# Nanobody substitutions against a mycobacterial invasion-associated protein

The target, an invasion-associated protein from Mycobacteriaceae: MIRRAGSQMGVPYSWGGGSLQGPSKGVDSGANTVGFDCSGLVRYAFAGVGVLIPRFSGDQYNAGRHVPPAEAKRGDLIFYGPGGGQHVTLYLGNGQMLEASGSAGKVTVSPVRKAGMTPFVTRIIEY

The starting binder, a nanobody: QVQLQESGGGLVQPGGSLRLSCSASGSISGNTILGWYRQALGKQRELVANILSDGTANYIDSVKGRFTISRDNAKNMVYLQMNSLKPEDTAVYFCNALDLGDSDSEPVYEYWGQGTQVTVSS

Predicted structure:
């Protein structure tokens, strides 16, 4: 799943964008942009390994096992905002994360941000 | 198999500069993230900077404006220019490559160098 998300580097951010098959037109501000929002990107990634997770980041936060951030592993989901409702990223290990970033306008890799992070990361696939 | 080798470390006075180099032997994909990490004595290894294949660079706050990461894809080299060095920059610096791959279903590959010591002391 990480390689599937990594193949989308540079794809535009689109609010409400992303299907199980690839980038798509979003809604509202994203209606004219083919791309991914944060939760759409991670949902697309997990679909590649036959795992279906919820569409919205807050529901994704509760779709797996909560793990302390210090125990986070590559493939865990990192969440921001109350209940994970503001943003979600895919942890790559060693302080890096893959995200569809509204501020960057695209799918990119960033250092993990601590501010606003939920108390736990979410592990969907146990390995 | 990728092997990473760092060079350019040394002893420098506060306010000084050093340029770290890392050479990669072997084949890396076009979807590889290169980075520099550091580990001070008794501390955990921390990301300092990364650089994406398109040249996008990211830095931790404590080095922004002082350090510059760059890459030369033709030579398989990554560099860290370190200016205005402070004693708190003293650490072993490690080169890192995270290969996300282009087209096959294999696992993500991550490679580390052996490290080069940087010491900032008056």
């Amino acid at each position: 799943m990480i390689r599937r998300a990594g193949s989308q580097m540079g794809v535009p951010y689109s609010w409400g964008g992303g299907s199980l098959q690839g980038p798509s037109k979003g809604v509202d501000s994203g209606a004219n942009t083919v791309g991914f929002d944060c939760s759409g990107l991670v949902r697309y990634a997990f679909a590649g390994v036959g795992v279906l997770i919820p569409r919205f980041s807050g529901d994704q936060y509760n779709a797996g096992r909560h793990v302390p951030p210090a125990e986070a592993k590559r493939g865990d989901l990192i969440f921001y905002g109350p209940g994970g409702g503001q943003h979600v990223t895919l942890y790559l290990g060693n302080g890096q994360m893959l995200e569809a970033s509204g501020s960057a306008g695209k799918v990119t890799v960033s250092p993990v941000r601590k501010a606003g992070m939920t108390p736990f990361v979410t592990r969907i696939i146990e390995y | 198999q990728v092997q990473l080798q760092e060079s350019g470390g040394g002893l420098v006075q506060p306010g000084g500069s050093l340029r770290l180099s890392c050479s990669a032997s072997g084949s890396i994909s076009g979807n590889t993230i290169l980075g520099w990490y550091r580990q001070a004595l008794g501390k955990q290894r921390e990301l300092v900077a990364n650089i994406l294949s398109d040249g996008t660079a990211n830095y931790i706050d404590s080095v922004k404006g002082r350090f510059t990461i760059s890459r030369d894809n033709a030579k398989n080299m990554v560099y860290l220019q370190m200016n205005s060095l402070k004693p708190e920059d003293t650490a072993v610096y490690f080169c890192n490559a995270l290969d996300l791959g282009d087209s096959d279903s294999e696992p993500v590959y991550e490679y580390w160098g052996q490290g080069t010591q940087v010491t900032v002391s008056s």

All structures and binding effects here are computed, not measured. Residues are numbered sequentially along each chain, without an antibody numbering scheme.

The site spans the target's helical I2, R3 and G6, nearby M9, loop residues R74 and N94, and strand residues L92, Q96 and K106 to P111. Initially, the binder's CDR1 touches G6 and V109, CDR2 lies along the K106 to P111 strand, and CDR3 reaches I2, R3, R74 and L92. The binder's framework residues Y37, L47 and W112 also meet the target.

Substitutions always refer to the binder. Each variant is built on and compared with the parent, the best design so far.

## Variant 1

Which better describes N58->Q + S105->D: a stronger predicted binder than the parent, or a weaker one?

A much weaker one. In the parent, CDR2's N58 hydrogen-bonds to the backbone of target V109 and rests against target P111, while CDR3's S105 only grazes target R3. The variant lengthens an amide and adds a negative charge. It yields no reliable pose, so neither substitution can be singled out.

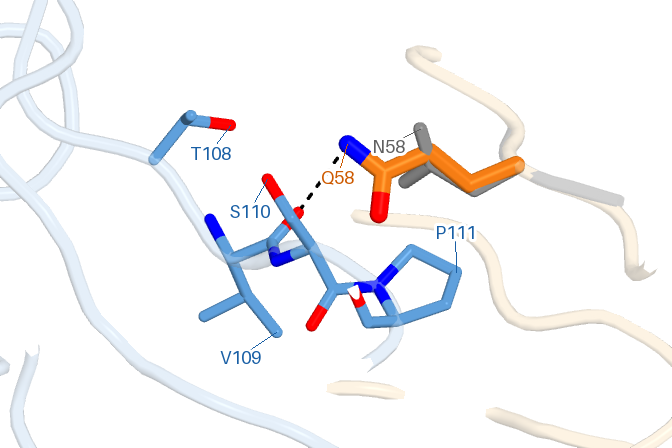
N58->Q beside target T108, V109, S110 and P111, with the old side chain gray, the new one orange and the target blue. Dashes in these pictures mark polar contacts in a single prediction; the discussion ignores those that don't recur across predictions.

## Variant 2

Does L98->Q + L100->W improve the predicted fit with the target?

No, predicted binding worsens greatly. In the parent's CDR3, L98 packs against target L92 and the backbone of L100 bonds to target R3. The variant has no dependable pose. Glutamine may suit a leucine partner poorly, or tryptophan may be too bulky.

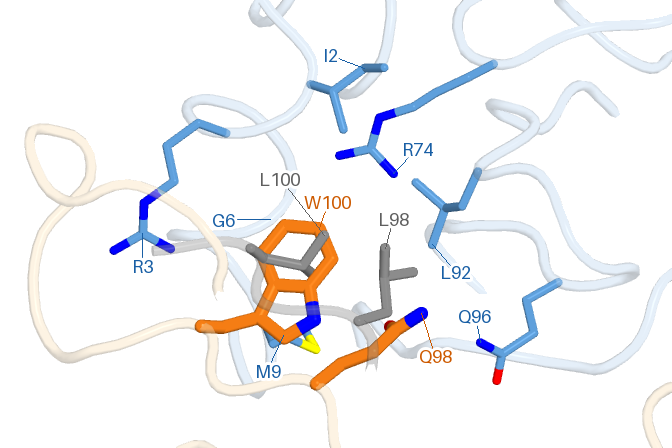
L98->Q + L100->W near target R3, G6, M9 and L92.

## Variant 3

True or false: L98->E + G101->S is predicted to outperform the parent.

False, it falls far short, and its placement is uncertain. Glutamate puts a charge where L98 meets target L92, and serine restricts the flexible G101, which skims target R3. Both polar replacements of L98 accompany steep losses, suggesting a need for hydrophobic contact, though neither is tested alone.

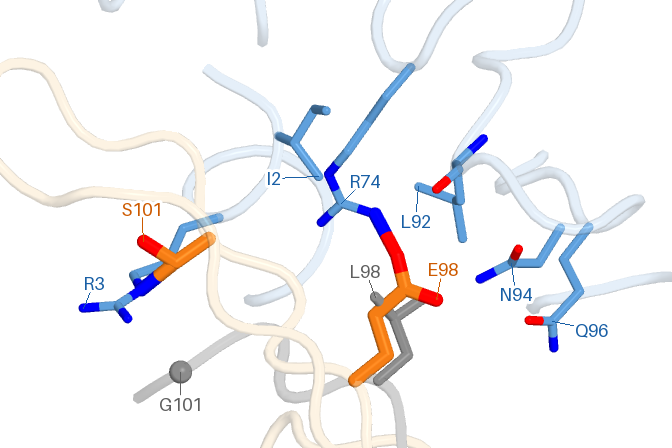
L98->E + G101->S near target R3, R74, L92 and Q96.

## Variant 4

Suppose we introduce L52->A + N58->Y. What happens to predicted binding?

It drops sharply. Alanine removes most of the CDR2 side chain that covers target M9 and V109. Tyrosine puts a large ring in place of the amide that bonds to the backbone of target V109. Either could unseat CDR2, but no trustworthy pose emerges to settle it.

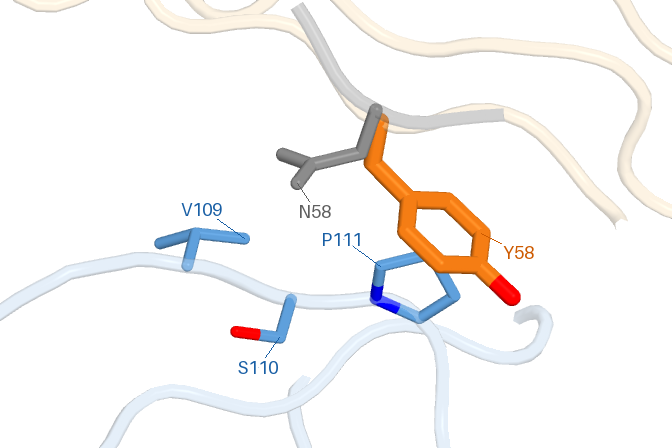
N58->Y, laid onto the parent's pose, beside target V109, S110 and P111.

## Variant 5

Is L100->F + V108->L expected to harm binding?

No, it is predicted to help. F100 keeps the backbone hydrogen bond to target R3 and adds packing against target G6, M9 and L92. Also in CDR3, L108 keeps valine's contact with target R74 but loses that with I2. The ring's coverage of a nonpolar patch is the likelier benefit, although the pair is untested separately. This variant becomes the parent.

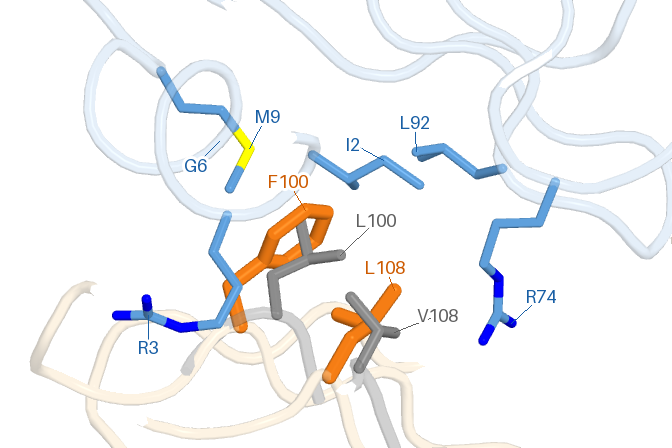
L100->F + V108->L among target I2, R3, G6, M9, R74 and L92.

## Variant 6

With L52->E + N58->Q, would the binder be expected to hold the target more firmly?

Yes, more firmly. In this parent, L52 simply packs on target T108. E52 keeps that contact, forms a salt bridge with target K106, and hydrogen-bonds to target T108 and the V109 backbone. Q58 retains asparagine's contacts and adds hydrogen bonds to target T108 and S110. The binder's N50 also gains a bond to that backbone, while T56 packs on target K106 and F100 on target I2.

Long polar side chains appear to suit this strand's exposed donors and acceptors. Variant 1's loss may therefore reflect S105->D or the different surroundings of Q58. Both substitutions carry forward.

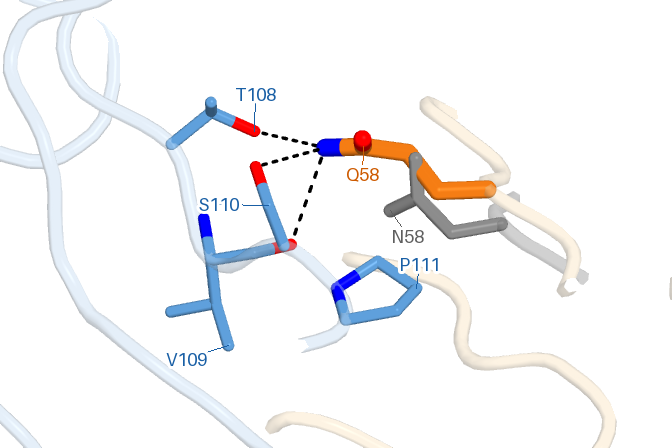
N58->Q alongside target T108, V109, S110 and P111.

## Variant 7

Is I33->R + D104->E predicted to bind more strongly than the parent, or more weakly?

Far more weakly, with no convincing pose. In the parent, CDR1's I33 sits against target M9 and V109, and CDR3's D104 bonds through its backbone to target R3. Forcing charged arginine against hydrophobic partners is the more plausible problem, since D104->E is chemically conservative.

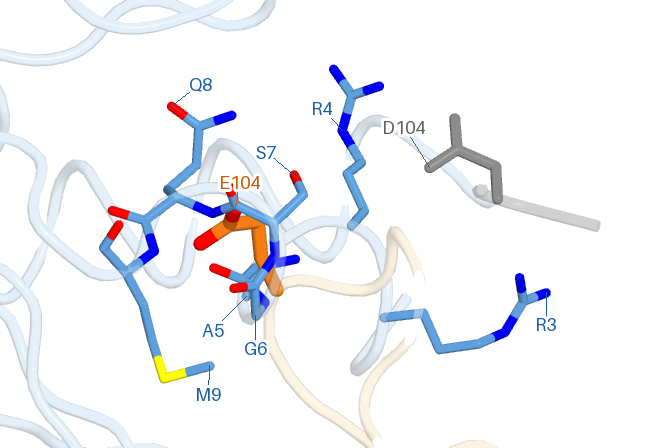
D104->E, laid onto the parent's pose, near target R3, R4 and S7.

## Variant 8

Does T56->N + D104->Y make for a better modelled interface?

No, predicted binding worsens. In CDR2, N56 still packs on target K106 but trades threonine's hydrogen bond to it for one to target T108. The salt bridge from E52 to target K106 also disappears. Y104 lies against target R3 and R4 without the former backbone bond. The new packing apparently cannot repay the lost polar contacts.

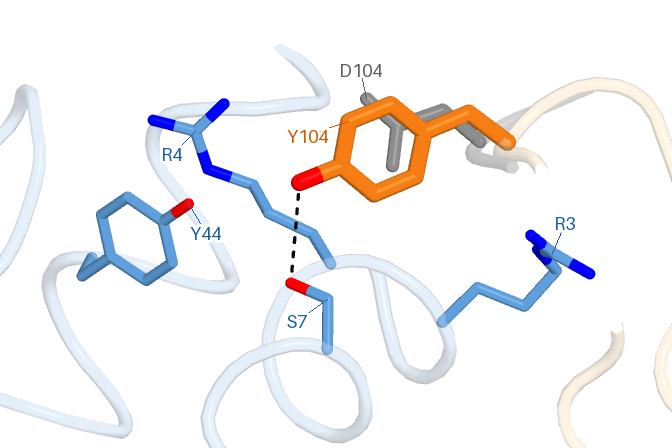
D104->Y near target R3, R4, S7 and Y44.

## Variant 9

True or false: T56->K + L108->I should beat the parent in predicted binding.

False, it trails by a wide margin. K56 packs on target K106 but loses the hydrogen bond and brings like charges together. I108, branched closer to the backbone than leucine, touches target I2 instead of R74. Either change could be costly, despite a new bond between the binder's P107 backbone and target R3.

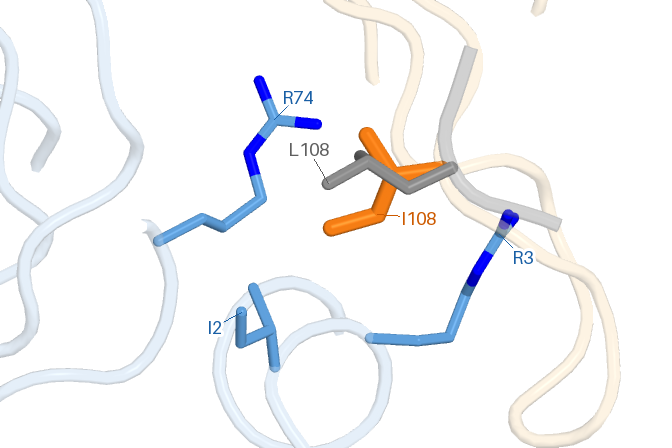
L108->I near target I2, R3 and R74.

## Variant 10

What happens to predicted binding on introducing E106->M + L108->S?

It decreases. CDR3's M106 preserves glutamate's backbone bond to target R3 but removes a negative charge near that arginine. Small, polar S108 gives up the packing on target R74 and merely brushes R3. The binder's S103 loses its backbone bond to R3 too, suggesting a less well supported loop.

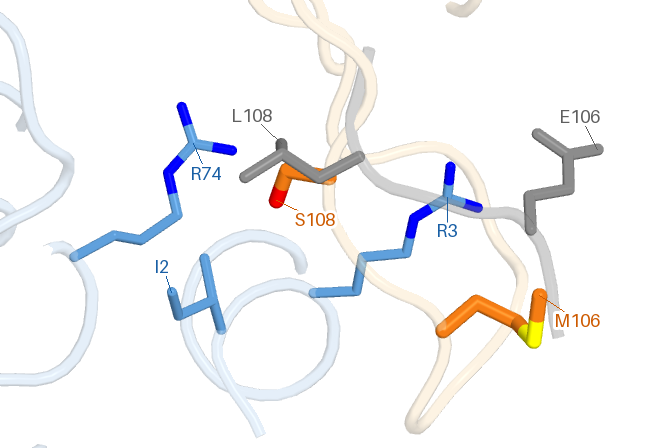
L108->S + E106->M near target I2, R3 and R74.

## Variant 11

Is D104->F + E110->Q likely to be harmful to binding?

Yes, the predicted harm is large. F104 loses the backbone bond to target R3 and finds no lasting contact. CDR3's Q110 still hydrogen-bonds to target N94 but, being neutral, forfeits the salt bridge with target R74.

The binder's S103 and E106 also release target R3, and W112 leaves target N94. New contacts from G101 to target R3 and L108 to target I2 do not rescue it. Losing the salt bridge may help dislodge CDR3.

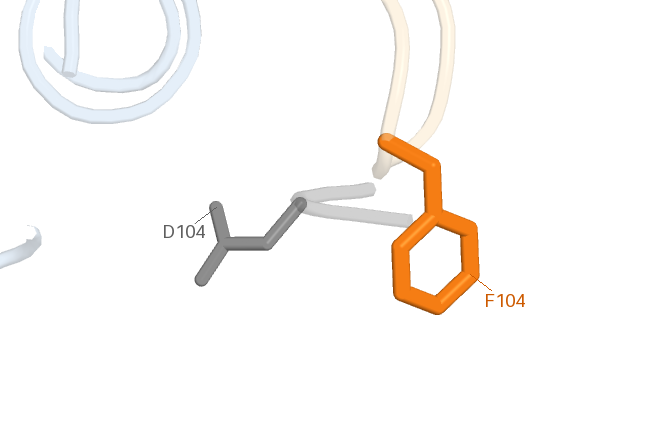
D104->F, with the parent laid onto the variant's pose and no target residue close enough to draw.

## Variant 12

Would E52->M + T56->D give a firmer predicted hold?

No, a much looser one. M52 packs on target V109 but abandons glutamate's salt bridge and hydrogen bonds. D56 forms its own salt bridge with target K106, replacing threonine's contacts. Q58 loses its bond to target T108, and F100 its contact with target I2. A nearby negative charge seems insufficient to replace E52's network.

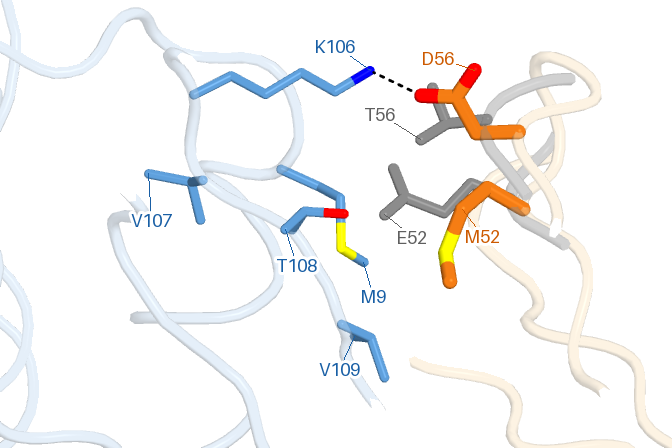
E52->M + T56->D near target M9, K106, T108 and V109.

## Variant 13

Which is the prediction for Q58->S + S105->F: a stronger binder or a weaker one?

A far weaker one. S58 keeps its contacts with target V109 and P111 but no longer reaches T108 or S110. N50 loses its bond to the backbone of target V109. F105, like serine, hardly meets target R3, so the shortened side chain at 58 is the more evident explanation.

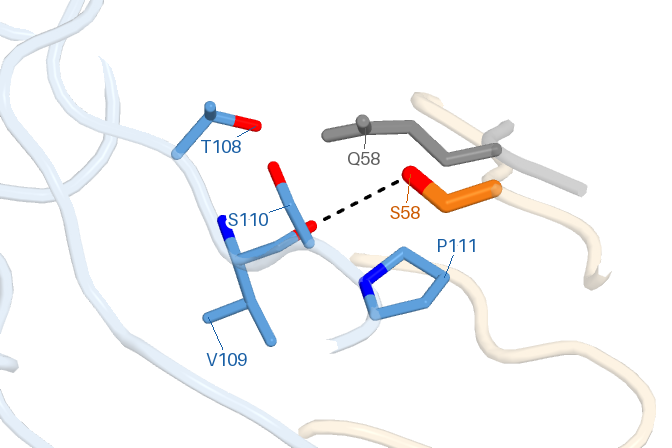
Q58->S beside target T108, V109, S110 and P111.

## Variant 14

Does Y109->I + E110->D improve modelled complementarity with the target?

Yes, predicted binding improves. CDR3's Y109 has no persistent contact, and I109 only grazes target R74. D110 keeps both the salt bridge with target R74 and the hydrogen bond to target N94. The L108 backbone gains a bond to R74, while F100 loses touch with target I2. The shorter acid may draw the loop closer, though isoleucine could also reshape it. This variant is the new parent.

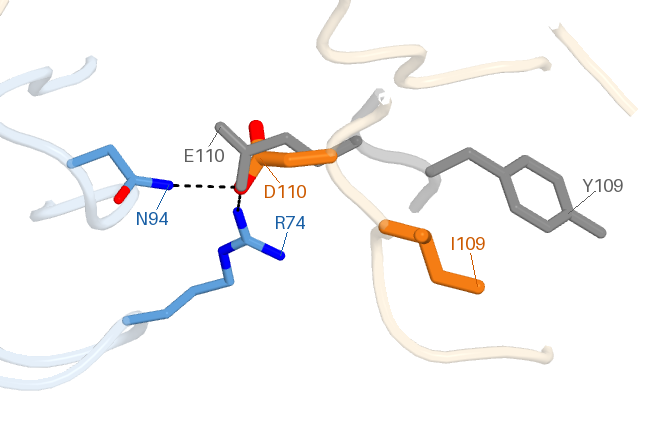
E110->D + Y109->I beside target R74 and N94.

## Variant 15

True or false: E52->V + S103->F would outperform the parent in predicted binding.

False, it would underperform. V52 scarcely reaches target T108 and V109 and cannot form glutamate's polar bonds. Q58 again loses its bond to target T108, suggesting that E52 helps position it. In CDR3, F103 gives up serine's backbone bond to target R3 without finding another partner.

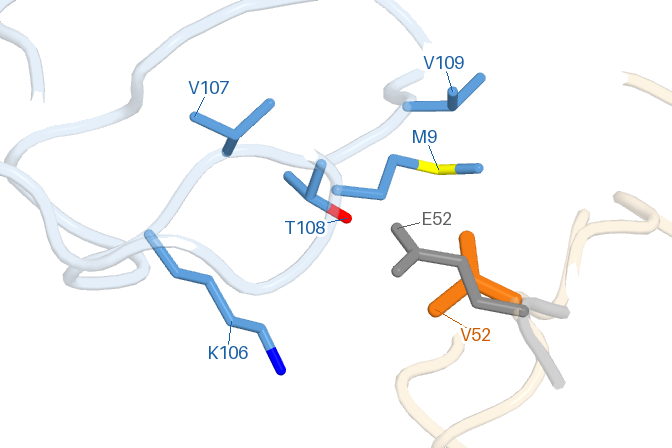
E52->V near target K106, T108 and V109.

## Variant 16

Suppose F100->I + D104->W goes in. How does predicted binding respond?

It stays about level, so the parent is retained. I100 covers target G6, M9 and L92 as phenylalanine does, suggesting that this patch needs no aromatic ring. D104 only skims target R3 and R4 in this parent, so little is lost when W104 makes no stable contact. The binder's N31 gains packing on target M9, and D99 a backbone bond to target R3.

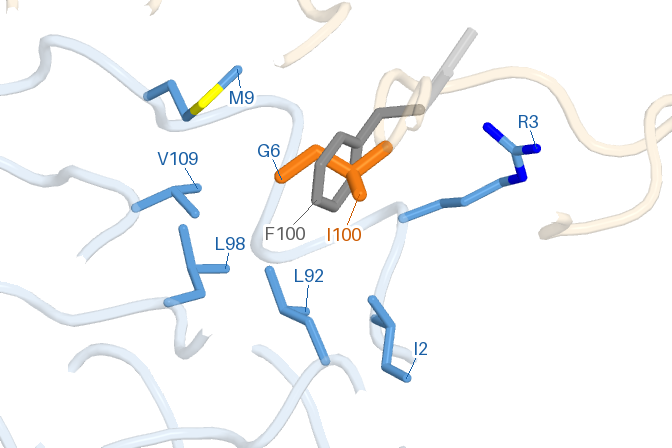
F100->I among target G6, M9, L92 and V109.

## Variant 17

Is N50->Q + G101->Q expected to hurt binding?

Yes, it is predicted to be harmful. CDR2's Q50 keeps the hydrogen bonds to target Q96 and the V109 backbone and adds packing on target V109, S110 and P111. Q101, like glycine, barely meets target R3.

Although N31 and F100 also gain packing, L47 leaves target Q96, E52 loses its bond to target V109, and Q58 its bond to target T108. The longer amide may crowd its neighbours.

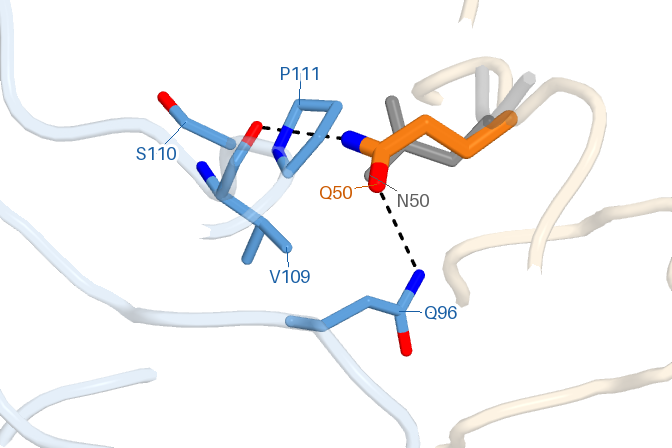
N50->Q beside target Q96, V109, S110 and P111.

## Variant 18

Given N50->S + N96->F, would the binder be predicted to grip more firmly?

No, much less firmly. S50 loses asparagine's hydrogen bonds to target Q96 and V109, and Q58 loses its bonds to target V109 and S110. In CDR3, F96 touches target Q96 as lightly as N96 does. Serine is probably too short to support the CDR2 network, though the added ring may contribute.

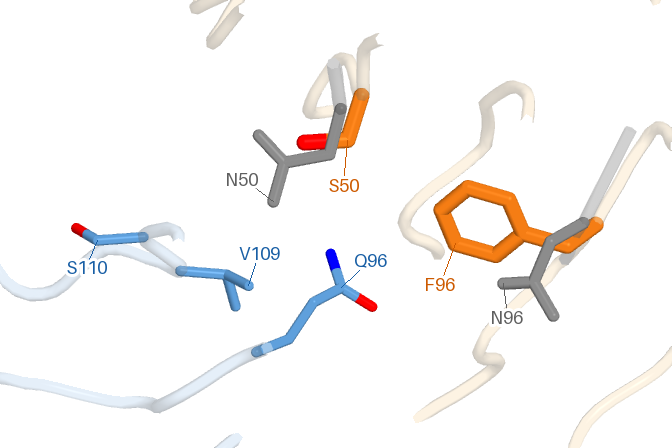
N50->S + N96->F near target Q96, V109 and S110.

## The best design

Variant 14 is the best overall, carrying L52->E + N58->Q + L100->F + V108->L + Y109->I + E110->D. It is predicted to bind far better than the starting nanobody, with a confidently modelled interface.

Its sequence: QVQLQESGGGLVQPGGSLRLSCSASGSISGNTILGWYRQALGKQRELVANIESDGTAQYIDSVKGRFTISRDNAKNMVYLQMNSLKPEDTAVYFCNALDFGDSDSEPLIDYWGQGTQVTVSS

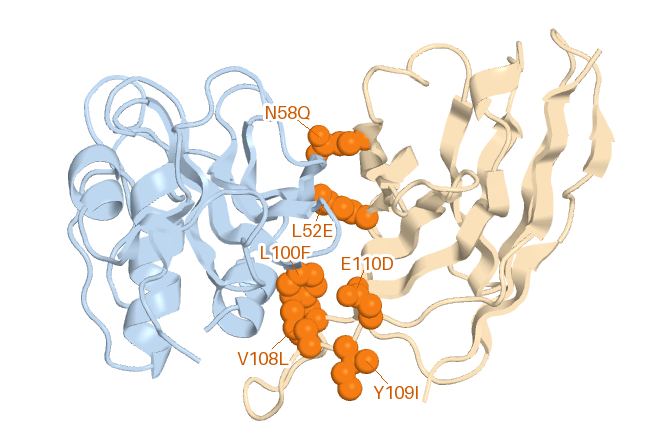
The final complex, with the target pale blue, the binder pale orange and the side chains that differ from the start as orange spheres.

## What this target wants

Along the target's K106 to P111 strand, the predictions favor a polar CDR2 with well-matched side-chain lengths: asparagine at 50, glutamate at 52, threonine at 56 and glutamine at 58, with D54 also pairing with target K106.

The target's G6, M9, L92 and V109 call for hydrophobic partners: the binder's I33, L98 and phenylalanine or isoleucine at 100. Target R74 favors leucine at binder position 108 and an acid at 110, with aspartate in the best design. Target R3 is held through the CDR3 backbone, while the framework's Y37, L47 and W112 cover target N94, Q96 and P111.

Because substitutions come in pairs, individual preferences remain inferences. The predictions argue against charged or polar residues at binder positions 33 and 98, a positive charge facing target K106, neutralizing 52 or 110, resizing N50 and shortening Q58. Aromatic side chains at binder positions 103 to 105 bring no predicted gain in any pairing tried.